Designing a nanobody against a cyanobacterial YARHG domain

The chemical problem at this site is that greasy and polar groups sit side by side. A largely helical surface presents leucine and tyrosine among serine, amide and aspartate side chains, so a binder has to cover the hydrophobic parts without stranding the hydrogen-bonding ones. The target is a YARHG domain-containing protein from Cyanophyceae, possibly just one domain of it. Every structure and outcome here is a computer prediction, and none has been measured.

Target sequence: MGYGWLSQRRITEAELDGRNALSLDLLRNAVFARHGRRFVNSTLQDYFNSQPWYTPRYNPEQFPARLLTPIERHNVDTILRYQERTGQRYF

Starting nanobody: DVQLQASGGGSVQAGGSLRLSCVASQNIVKGWIMGWYRQVPGSQRERVALIFGNFTEYAGSVEGRFTISRDNAKNSIYLQMNNLKPEDSAVYYCRALKGGAYWGQGTQVTVSS

Computed backbone of the complex, before any changes:
Amino acid sequence: MGYGWLSQRRITEAELDGRNALSLDLLRNAVFARHGRRFVNSTLQDYFNSQPWYTPRYNPEQFPARLLTPIERHNVDTILRYQERTGQRYF
Amino acid sequence: DVQLQASGGGSVQAGGSLRLSCVASQNIVKGWIMGWYRQVPGSQRERVALIFGNFTEYAGSVEGRFTISRDNAKNSIYLQMNNLKPEDSAVYYCRALKGGAYWGQGTQVTVSS
Repeated sequence: MGYGWLSQRRITEAELDGRNALSLDLLRNAVFARHGRRFVNSTLQDYFNSQPWYTPRYNPEQFPARLLTPIERHNVDTILRYQERTGQRYF
Repeated sequence: DVQLQASGGGSVQAGGSLRLSCVASQNIVKGWIMGWYRQVPGSQRERVALIFGNFTEYAGSVEGRFTISRDNAKNSIYLQMNNLKPEDSAVYYCRALKGGAYWGQGTQVTVSS
């Protein structure tokens, strides 16, 4: 459970096949949530507040981008490119 | 005021199935984050399943065996529990989440060897 694998290995676009827009948005935002980023969207914030591993630390505008590792940055970019290509945004 | 009413608990032998239901007093099931939790005496409540929009999520211990679903017309969520094990025995609670948590009363599930 949890989203730890997004920090451990590079993902492929094939692994994103079959996910809906909401799932993709949650997956991408989970990378930031693992580093304690808060969210402006209240439903997104409620979702991560419900996760036992989530410890909010940073308002969105103050989130230090340097906290993302190269693997995490790759995975965020991969999900975002997939979403842009498929038009799958929920939030 | 939001009220949640859970039902469907009972006793079953290992390998059996049960279906839990939770009815909301208001039309919230479509838009709110809904979930099932369970608690064994002396432990904290643990999340079992969550649903919002077209997204579902499960605890690892129940994935593949339990299915959360909803019926917006009936303002209800369900938990289909298949291949039950003794370690699934607990009081099950439904929860609605919108800024804060709203809890239903529990329904006891007992799975015997």

Numbering runs sequentially along each chain, with no antibody scheme. All changes are in the binder, and each round is compared with the incumbent, the best design so far, which begins as the starting nanobody.

Round 1 is p.Leu50Lys, and I'd call it a heavy loser for predicted binding. The binder's Leu50, in CDR2, rests against target Tyr47, whereas the lysine variant yields no reliable complex. Burying a charge beside that ring is probably costly.

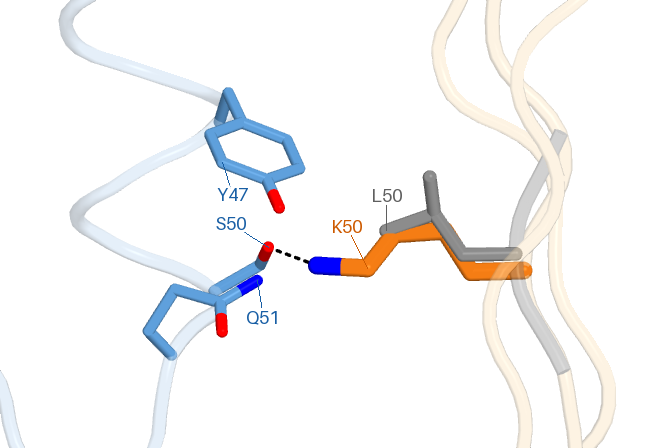
The p.Leu50Lys change near target Tyr47, Ser50 and Gln51, with the old side chain gray, the new one orange and target residues blue. Dashes in these pictures mark polar contacts in a single prediction; only those that persist from model to model count as bonds in the text.

In round 2, p.Phe52Leu/p.Gly100Lys renders the binder more potent in the prediction. Phe52 in CDR2 touches target Leu22, Leu26, Thr43, Tyr47 and Phe91, while leucine keeps only Leu22 and Thr43. Position 100 in CDR3 makes no lasting contact either way. The contacts don't explain the gain, and neither change can claim it alone. Both enter the incumbent.

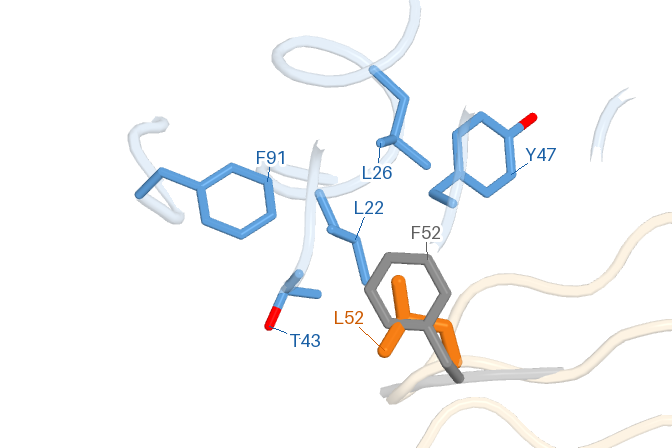
The p.Phe52Leu change with target Leu22, Leu26, Thr43, Tyr47 and Phe91.

With p.Phe55Leu in place for round 3, the binder is predicted to underperform the incumbent. The CDR2 phenylalanine spans target Leu22, Ser23, Leu26 and Tyr47, but leucine reaches only Tyr47. Binder Asn54 also loses its packing and backbone hydrogen bond with target Asn20, so the ring may both cover the patch and steady the loop.

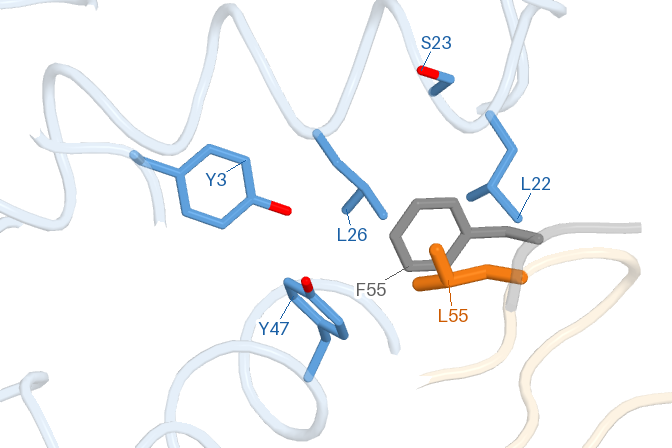
The p.Phe55Leu change with target Leu22, Ser23, Leu26 and Tyr47.

Round 4 brings p.Phe55Asn/p.Arg95Phe, which I'd expect to lose badly on binding. No dependable docking emerges. Binder Arg95 in CDR3 only grazes target Ser50 beforehand, so I suspect the small polar amide replacing Phe55 on its hydrophobic patch, though the pair can't be separated.

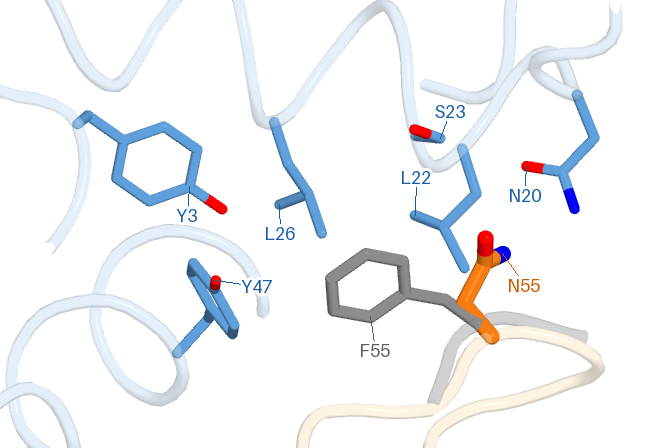
The p.Phe55Asn change, overlaid on the earlier pose, near target Leu22, Ser23, Leu26 and Tyr47.

In round 5, p.Gly53Arg raises the binder's predicted potency. Glycine at this CDR2 position hardly reaches target Leu22, while arginine lies against target Tyr90 and hydrogen bonds to it. A long side chain with a donor at its tip plausibly suits that ring and its polar groups. Binder Leu97 also picks up target Ser50, although Asn54 stops packing against target Asn20. Arg53 joins the incumbent.

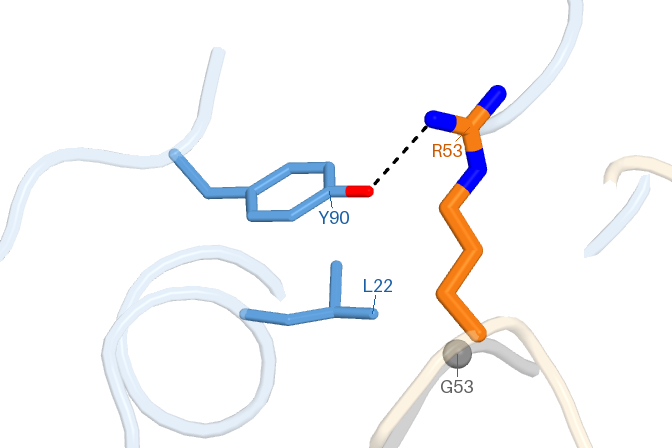
The p.Gly53Arg change with target Leu22 and Tyr90.

With round 6's p.Arg53Ser/p.Phe55Val, modelled binding falls far below the incumbent's. Serine still touches target Tyr90 but makes no hydrogen bond, and valine keeps target Leu22, Ser23 and Leu26 while missing Tyr47. The backbone bond from binder Asn54 to target Asn20 goes too, as does Leu97's contact with target Ser50. Either shortened side chain could be responsible.

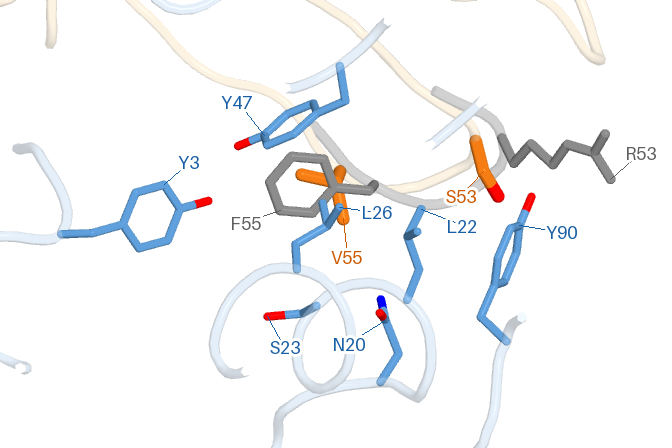
The p.Arg53Ser/p.Phe55Val changes with target Leu22, Ser23, Leu26, Tyr47 and Tyr90.

I'd call round 7, p.Leu97Ile/p.Lys98Arg, neutral for predicted binding. In CDR3, isoleucine meets target Asp46 and Ser50 just as leucine does. Lys98 skims target Ser42 and Asp46, and arginine skims only Asp46. Similar chemistry gives similar contacts, and the incumbent stays.

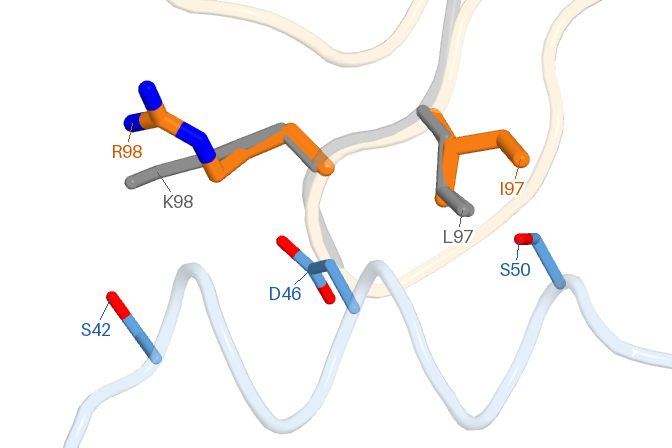
The p.Leu97Ile/p.Lys98Arg changes with target Ser42, Asp46 and Ser50.

In round 8, p.Leu52Phe/p.Leu97Arg leaves the binder less potent by prediction. Phenylalanine adds target Tyr47 to leucine's contacts, and Arg97 forms a salt bridge with target Asp46 while touching Asn49 and Ser50. However, binder Arg53 stops packing on target Tyr90, and binder Glu57 on target Tyr47. Those losses may outweigh the additions, since an exposed salt bridge often earns little.

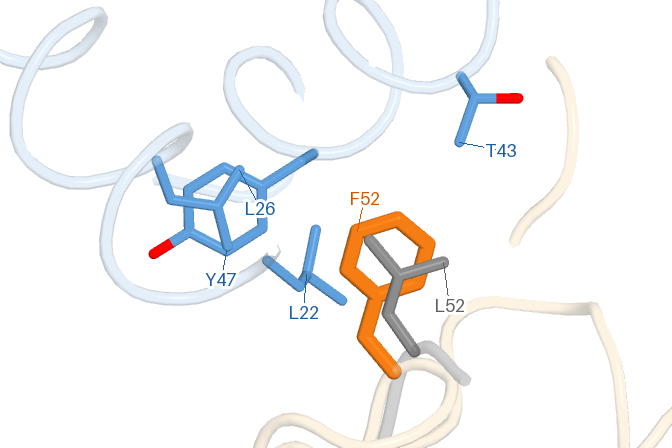
The p.Leu52Phe change with target Leu22, Leu26, Thr43 and Tyr47.

With p.Asn54Tyr in round 9, the binder is expected to trail the incumbent. Asn54 in CDR2 hydrogen bonds to target Asn20, including through backbone. Tyrosine trades that for packing against target Asn20, Leu22 and Tyr90, and binder Leu97 loses target Ser50. Extra surface apparently doesn't repay the lost polar pairing.

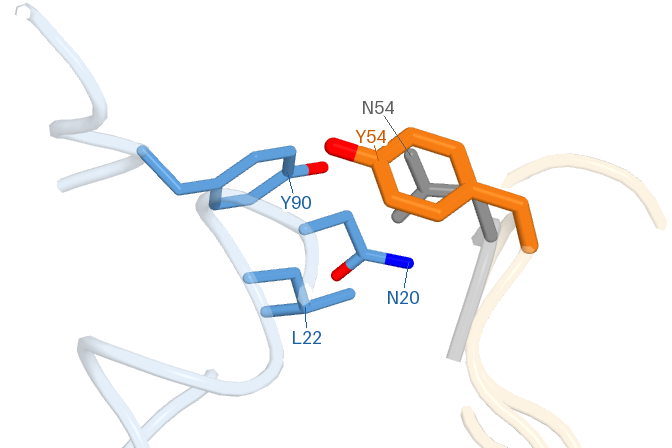
The p.Asn54Tyr change with target Asn20, Leu22 and Tyr90.

Round 10 is p.Leu50Phe/p.Arg95Tyr, a big loser for computed binding. Phe50 still meets target Tyr47, but binder Glu57 loses its packing there and its hydrogen bond to target Gln51. Tyr95 gives up arginine's faint contact with target Ser50. Crowding by the new ring at 50 is plausible, though this pair alone can't establish it.

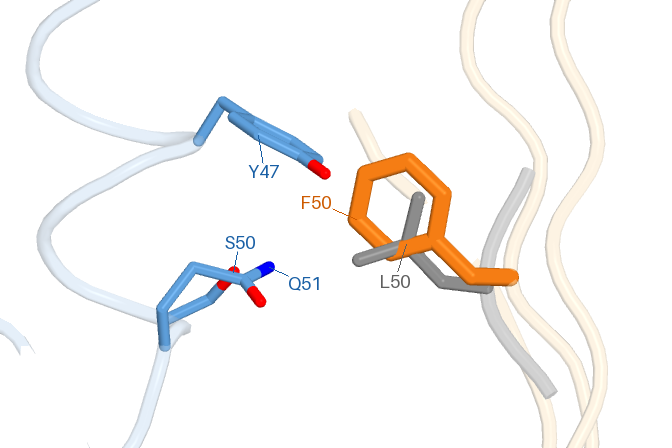
The p.Leu50Phe change with target Tyr47, Ser50 and Gln51.

In round 11, p.Glu57Pro/p.Gly99Lys makes the binder far less potent in the model, and no trustworthy pose is found. In the incumbent, Glu57 in CDR2 hydrogen bonds to target Tyr47 and Gln51, and the backbone of Gly99 in CDR3 bonds to target Asp46. Proline removes the carboxylate and lysine may distort the loop, so either could do the damage.

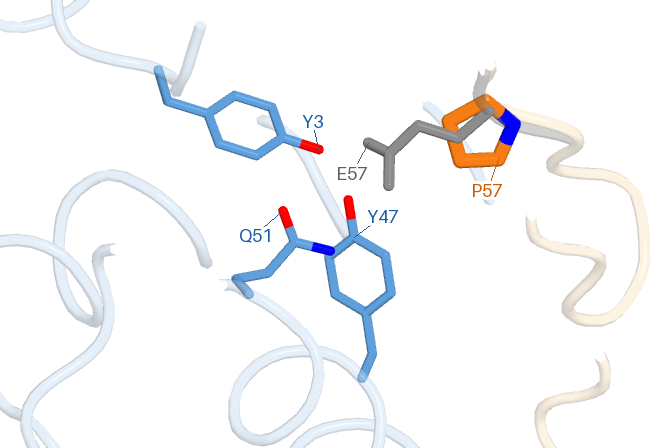
The p.Glu57Pro change, overlaid on the earlier pose, near target Tyr3, Tyr47 and Gln51.

With p.Asn54Thr in round 12, predicted binding comes in below the incumbent's. Threonine still hydrogen bonds to target Asn20, but the backbone bond disappears, along with binder Leu97's contact with target Ser50. Tyrosine loses those too, suggesting that asparagine's geometry matters beyond its polarity.

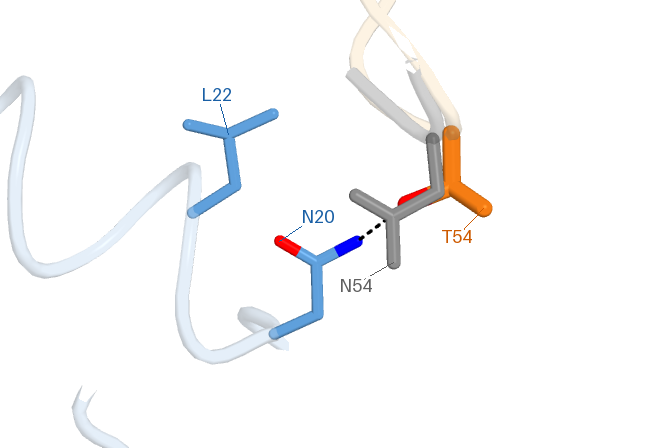
The p.Asn54Thr change with target Asn20 and Leu22.

I'd call round 13, p.Leu50Ile, a loser for predicted binding. Both isomers sit against target Tyr47, so the contacts don't account for the drop. Branching closer to the backbone may simply fit less well.

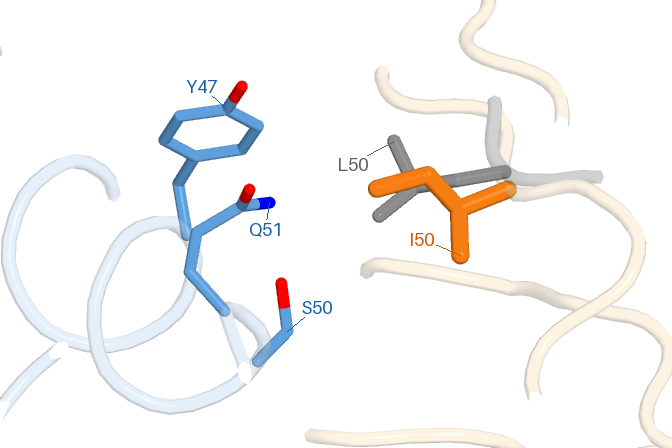
The p.Leu50Ile change with target Tyr47, Ser50 and Gln51.

In round 14, p.Gly99Ser lowers the binder's expected potency. The backbone bond to target Asp46 vanishes, and binder Leu97 loses Asp46 as well. Binder Leu52 shifts from target Leu22 to Tyr47, and Arg53 gains a hydrogen bond to target Thr43, evidently without compensating. Glycine probably allows a close approach or backbone shape that a side chain hinders.

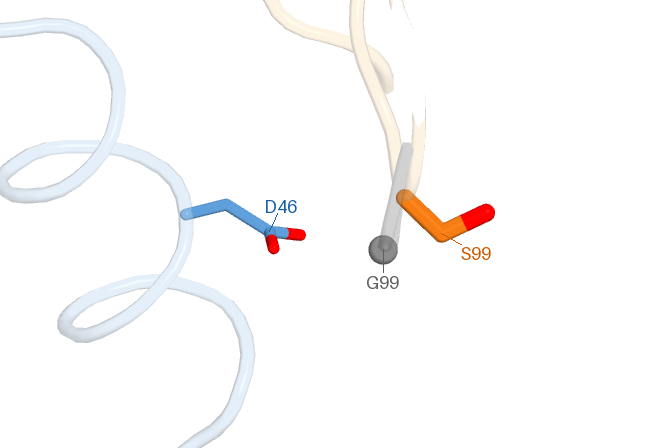
The p.Gly99Ser change with target Asp46.

With p.Ile33Val in round 15, the binder is predicted to outperform the incumbent. This CDR1 position contacts target Asp46 and Tyr47 before and after, but now binder Leu52 also reaches target Tyr47, and Leu97 reaches target Asn49. Trimming one carbon may let the neighbours settle closer. Val33 is carried forward.

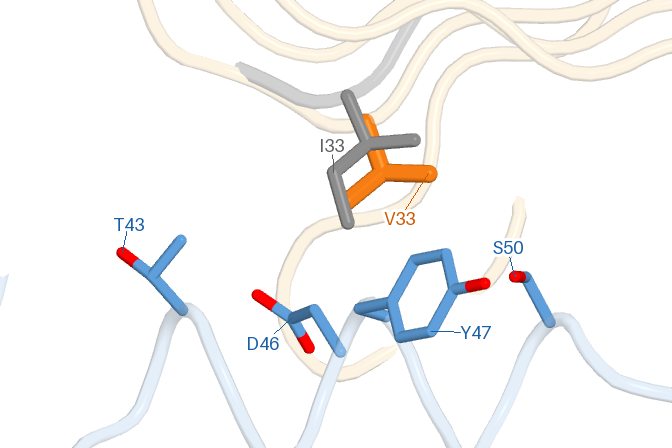
The p.Ile33Val change with target Thr43, Asp46, Tyr47 and Ser50.

Round 16 retries p.Phe55Leu on the updated incumbent, and I'd again call it a predicted loser. Leucine keeps only target Tyr47, and binder Asn54 again loses its backbone bond to target Asn20. Framework Arg47 of the binder also loses its hydrogen bond to target Gln51. Binder Arg53 moves onto target Leu22 but seems a poor substitute for the ring.

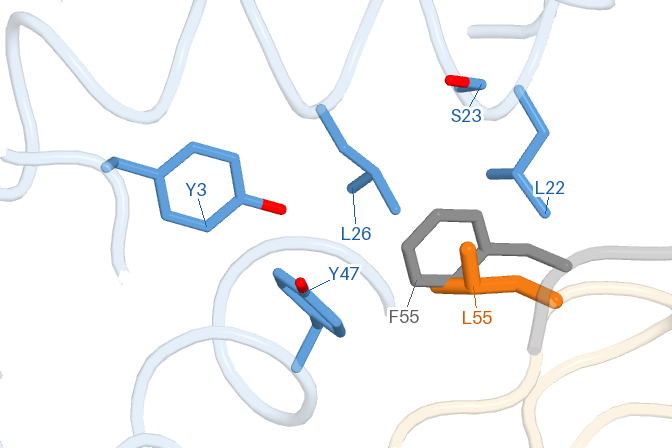
The p.Phe55Leu change with target Leu22, Ser23, Leu26 and Tyr47.

In round 17, p.Leu50Thr/p.Glu57Arg sharply reduces modelled potency, leaving no credible complex. The incumbent's Glu57 now hydrogen bonds to target Tyr3 as well as Tyr47 and Gln51. Arginine replaces that acceptor with a donor of opposite charge, while threonine offers target Tyr47 less hydrophobic surface than leucine. Both are suspects.

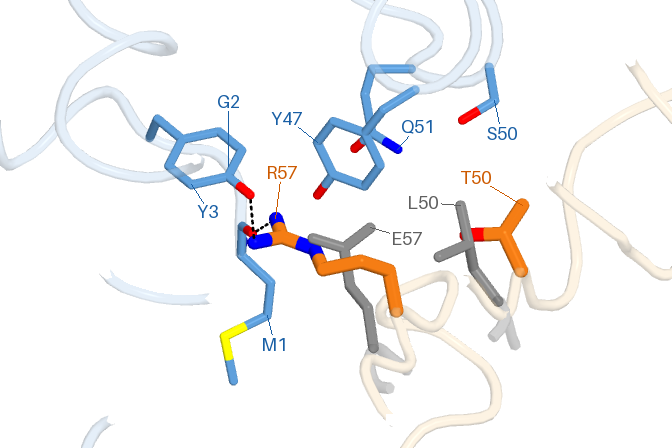
The p.Leu50Thr/p.Glu57Arg changes with target Tyr3, Tyr47, Ser50 and Gln51.

With p.Leu50Phe alone in round 18, the binder is predicted to fall far short of the incumbent. The ring touches target Tyr47, but binder Glu57 again loses its packing there and its bond to target Gln51. Binder Arg47 also loses its bond to the backbone of target Ser50. This change is therefore harmful without any help from position 95, probably because its bulk displaces polar neighbours.

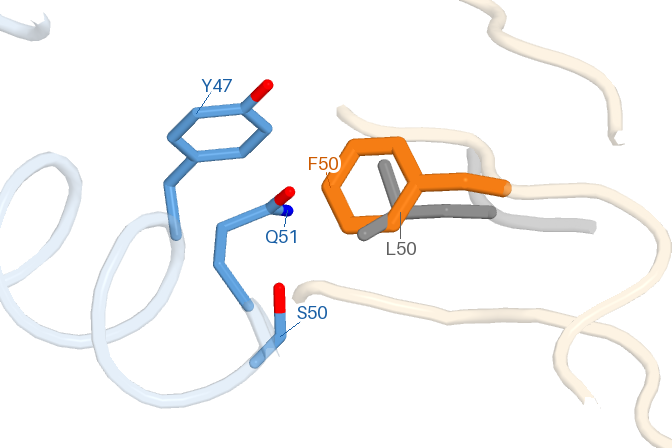
The p.Leu50Phe change with target Tyr47, Ser50 and Gln51.

I'd call round 19, p.Asn54Trp/p.Ala59Ser, a severe loser for predicted binding. Tryptophan gives up the bonds to target Asn20 and finds no stable contact, while position 59 in CDR2 stays off the target either way. Binder Arg47 loses target Gln51, and Leu52 loses target Tyr47. Earlier results at 54 point toward the tryptophan, though it isn't tested alone.

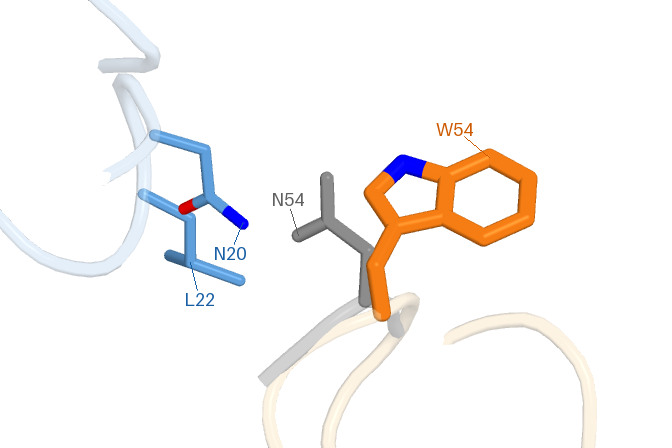
The p.Asn54Trp change with target Asn20 and Leu22.

The best design overall is the one from round 15, carrying p.Ile33Val/p.Phe52Leu/p.Gly53Arg/p.Gly100Lys. It is predicted to bind far better than the starting nanobody, and its interface is modelled with confidence.

Final nanobody: DVQLQASGGGSVQAGGSLRLSCVASQNIVKGWVMGWYRQVPGSQRERVALILRNFTEYAGSVEGRFTISRDNAKNSIYLQMNNLKPEDSAVYYCRALKGKAYWGQGTQVTVSS

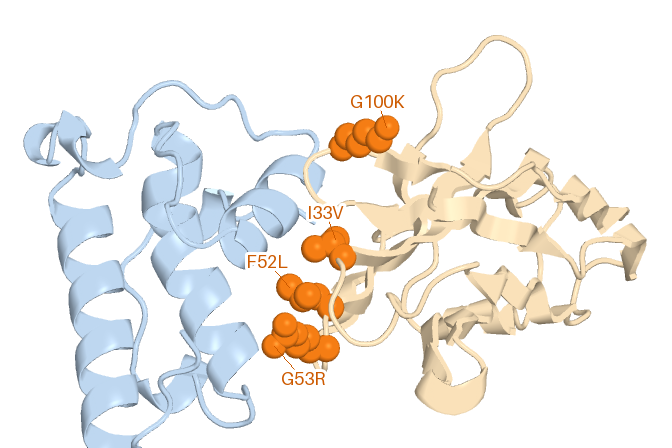
The whole final complex, with the target pale blue, the binder pale orange and side chains that differ from the start as orange spheres.

The predictions favor a binder that surrounds target Tyr47 with closely fitted hydrophobic side chains: valine at 33, leucine at 50 and phenylalanine at 55, whose ring also covers target Leu22, Ser23 and Leu26. Leucine at 52 belongs to that cluster, though its gain is never separated from that of Lys100.

Around this core, they favor specific polar partners. Binder Arg53 takes target Tyr90, Asn54 pairs with target Asn20, Glu57 bonds to target Tyr3, Tyr47 and Gln51, and framework Arg47 holds target Ser50 and Gln51. The evidence for Glu57 comes only from paired changes, and Arg47 is never varied. In CDR3, glycine at 99 keeps the backbone bond to target Asp46, while 97 and 98 tolerate a conservative pair of swaps.

They disfavor charge, aromatic bulk or beta branching at 50, smaller side chains at 55, and replacing Asn54 or Gly99. Above all, avoid gaining a new contact at the price of the hydrogen bonds to target Asn20, Asp46 or Gln51.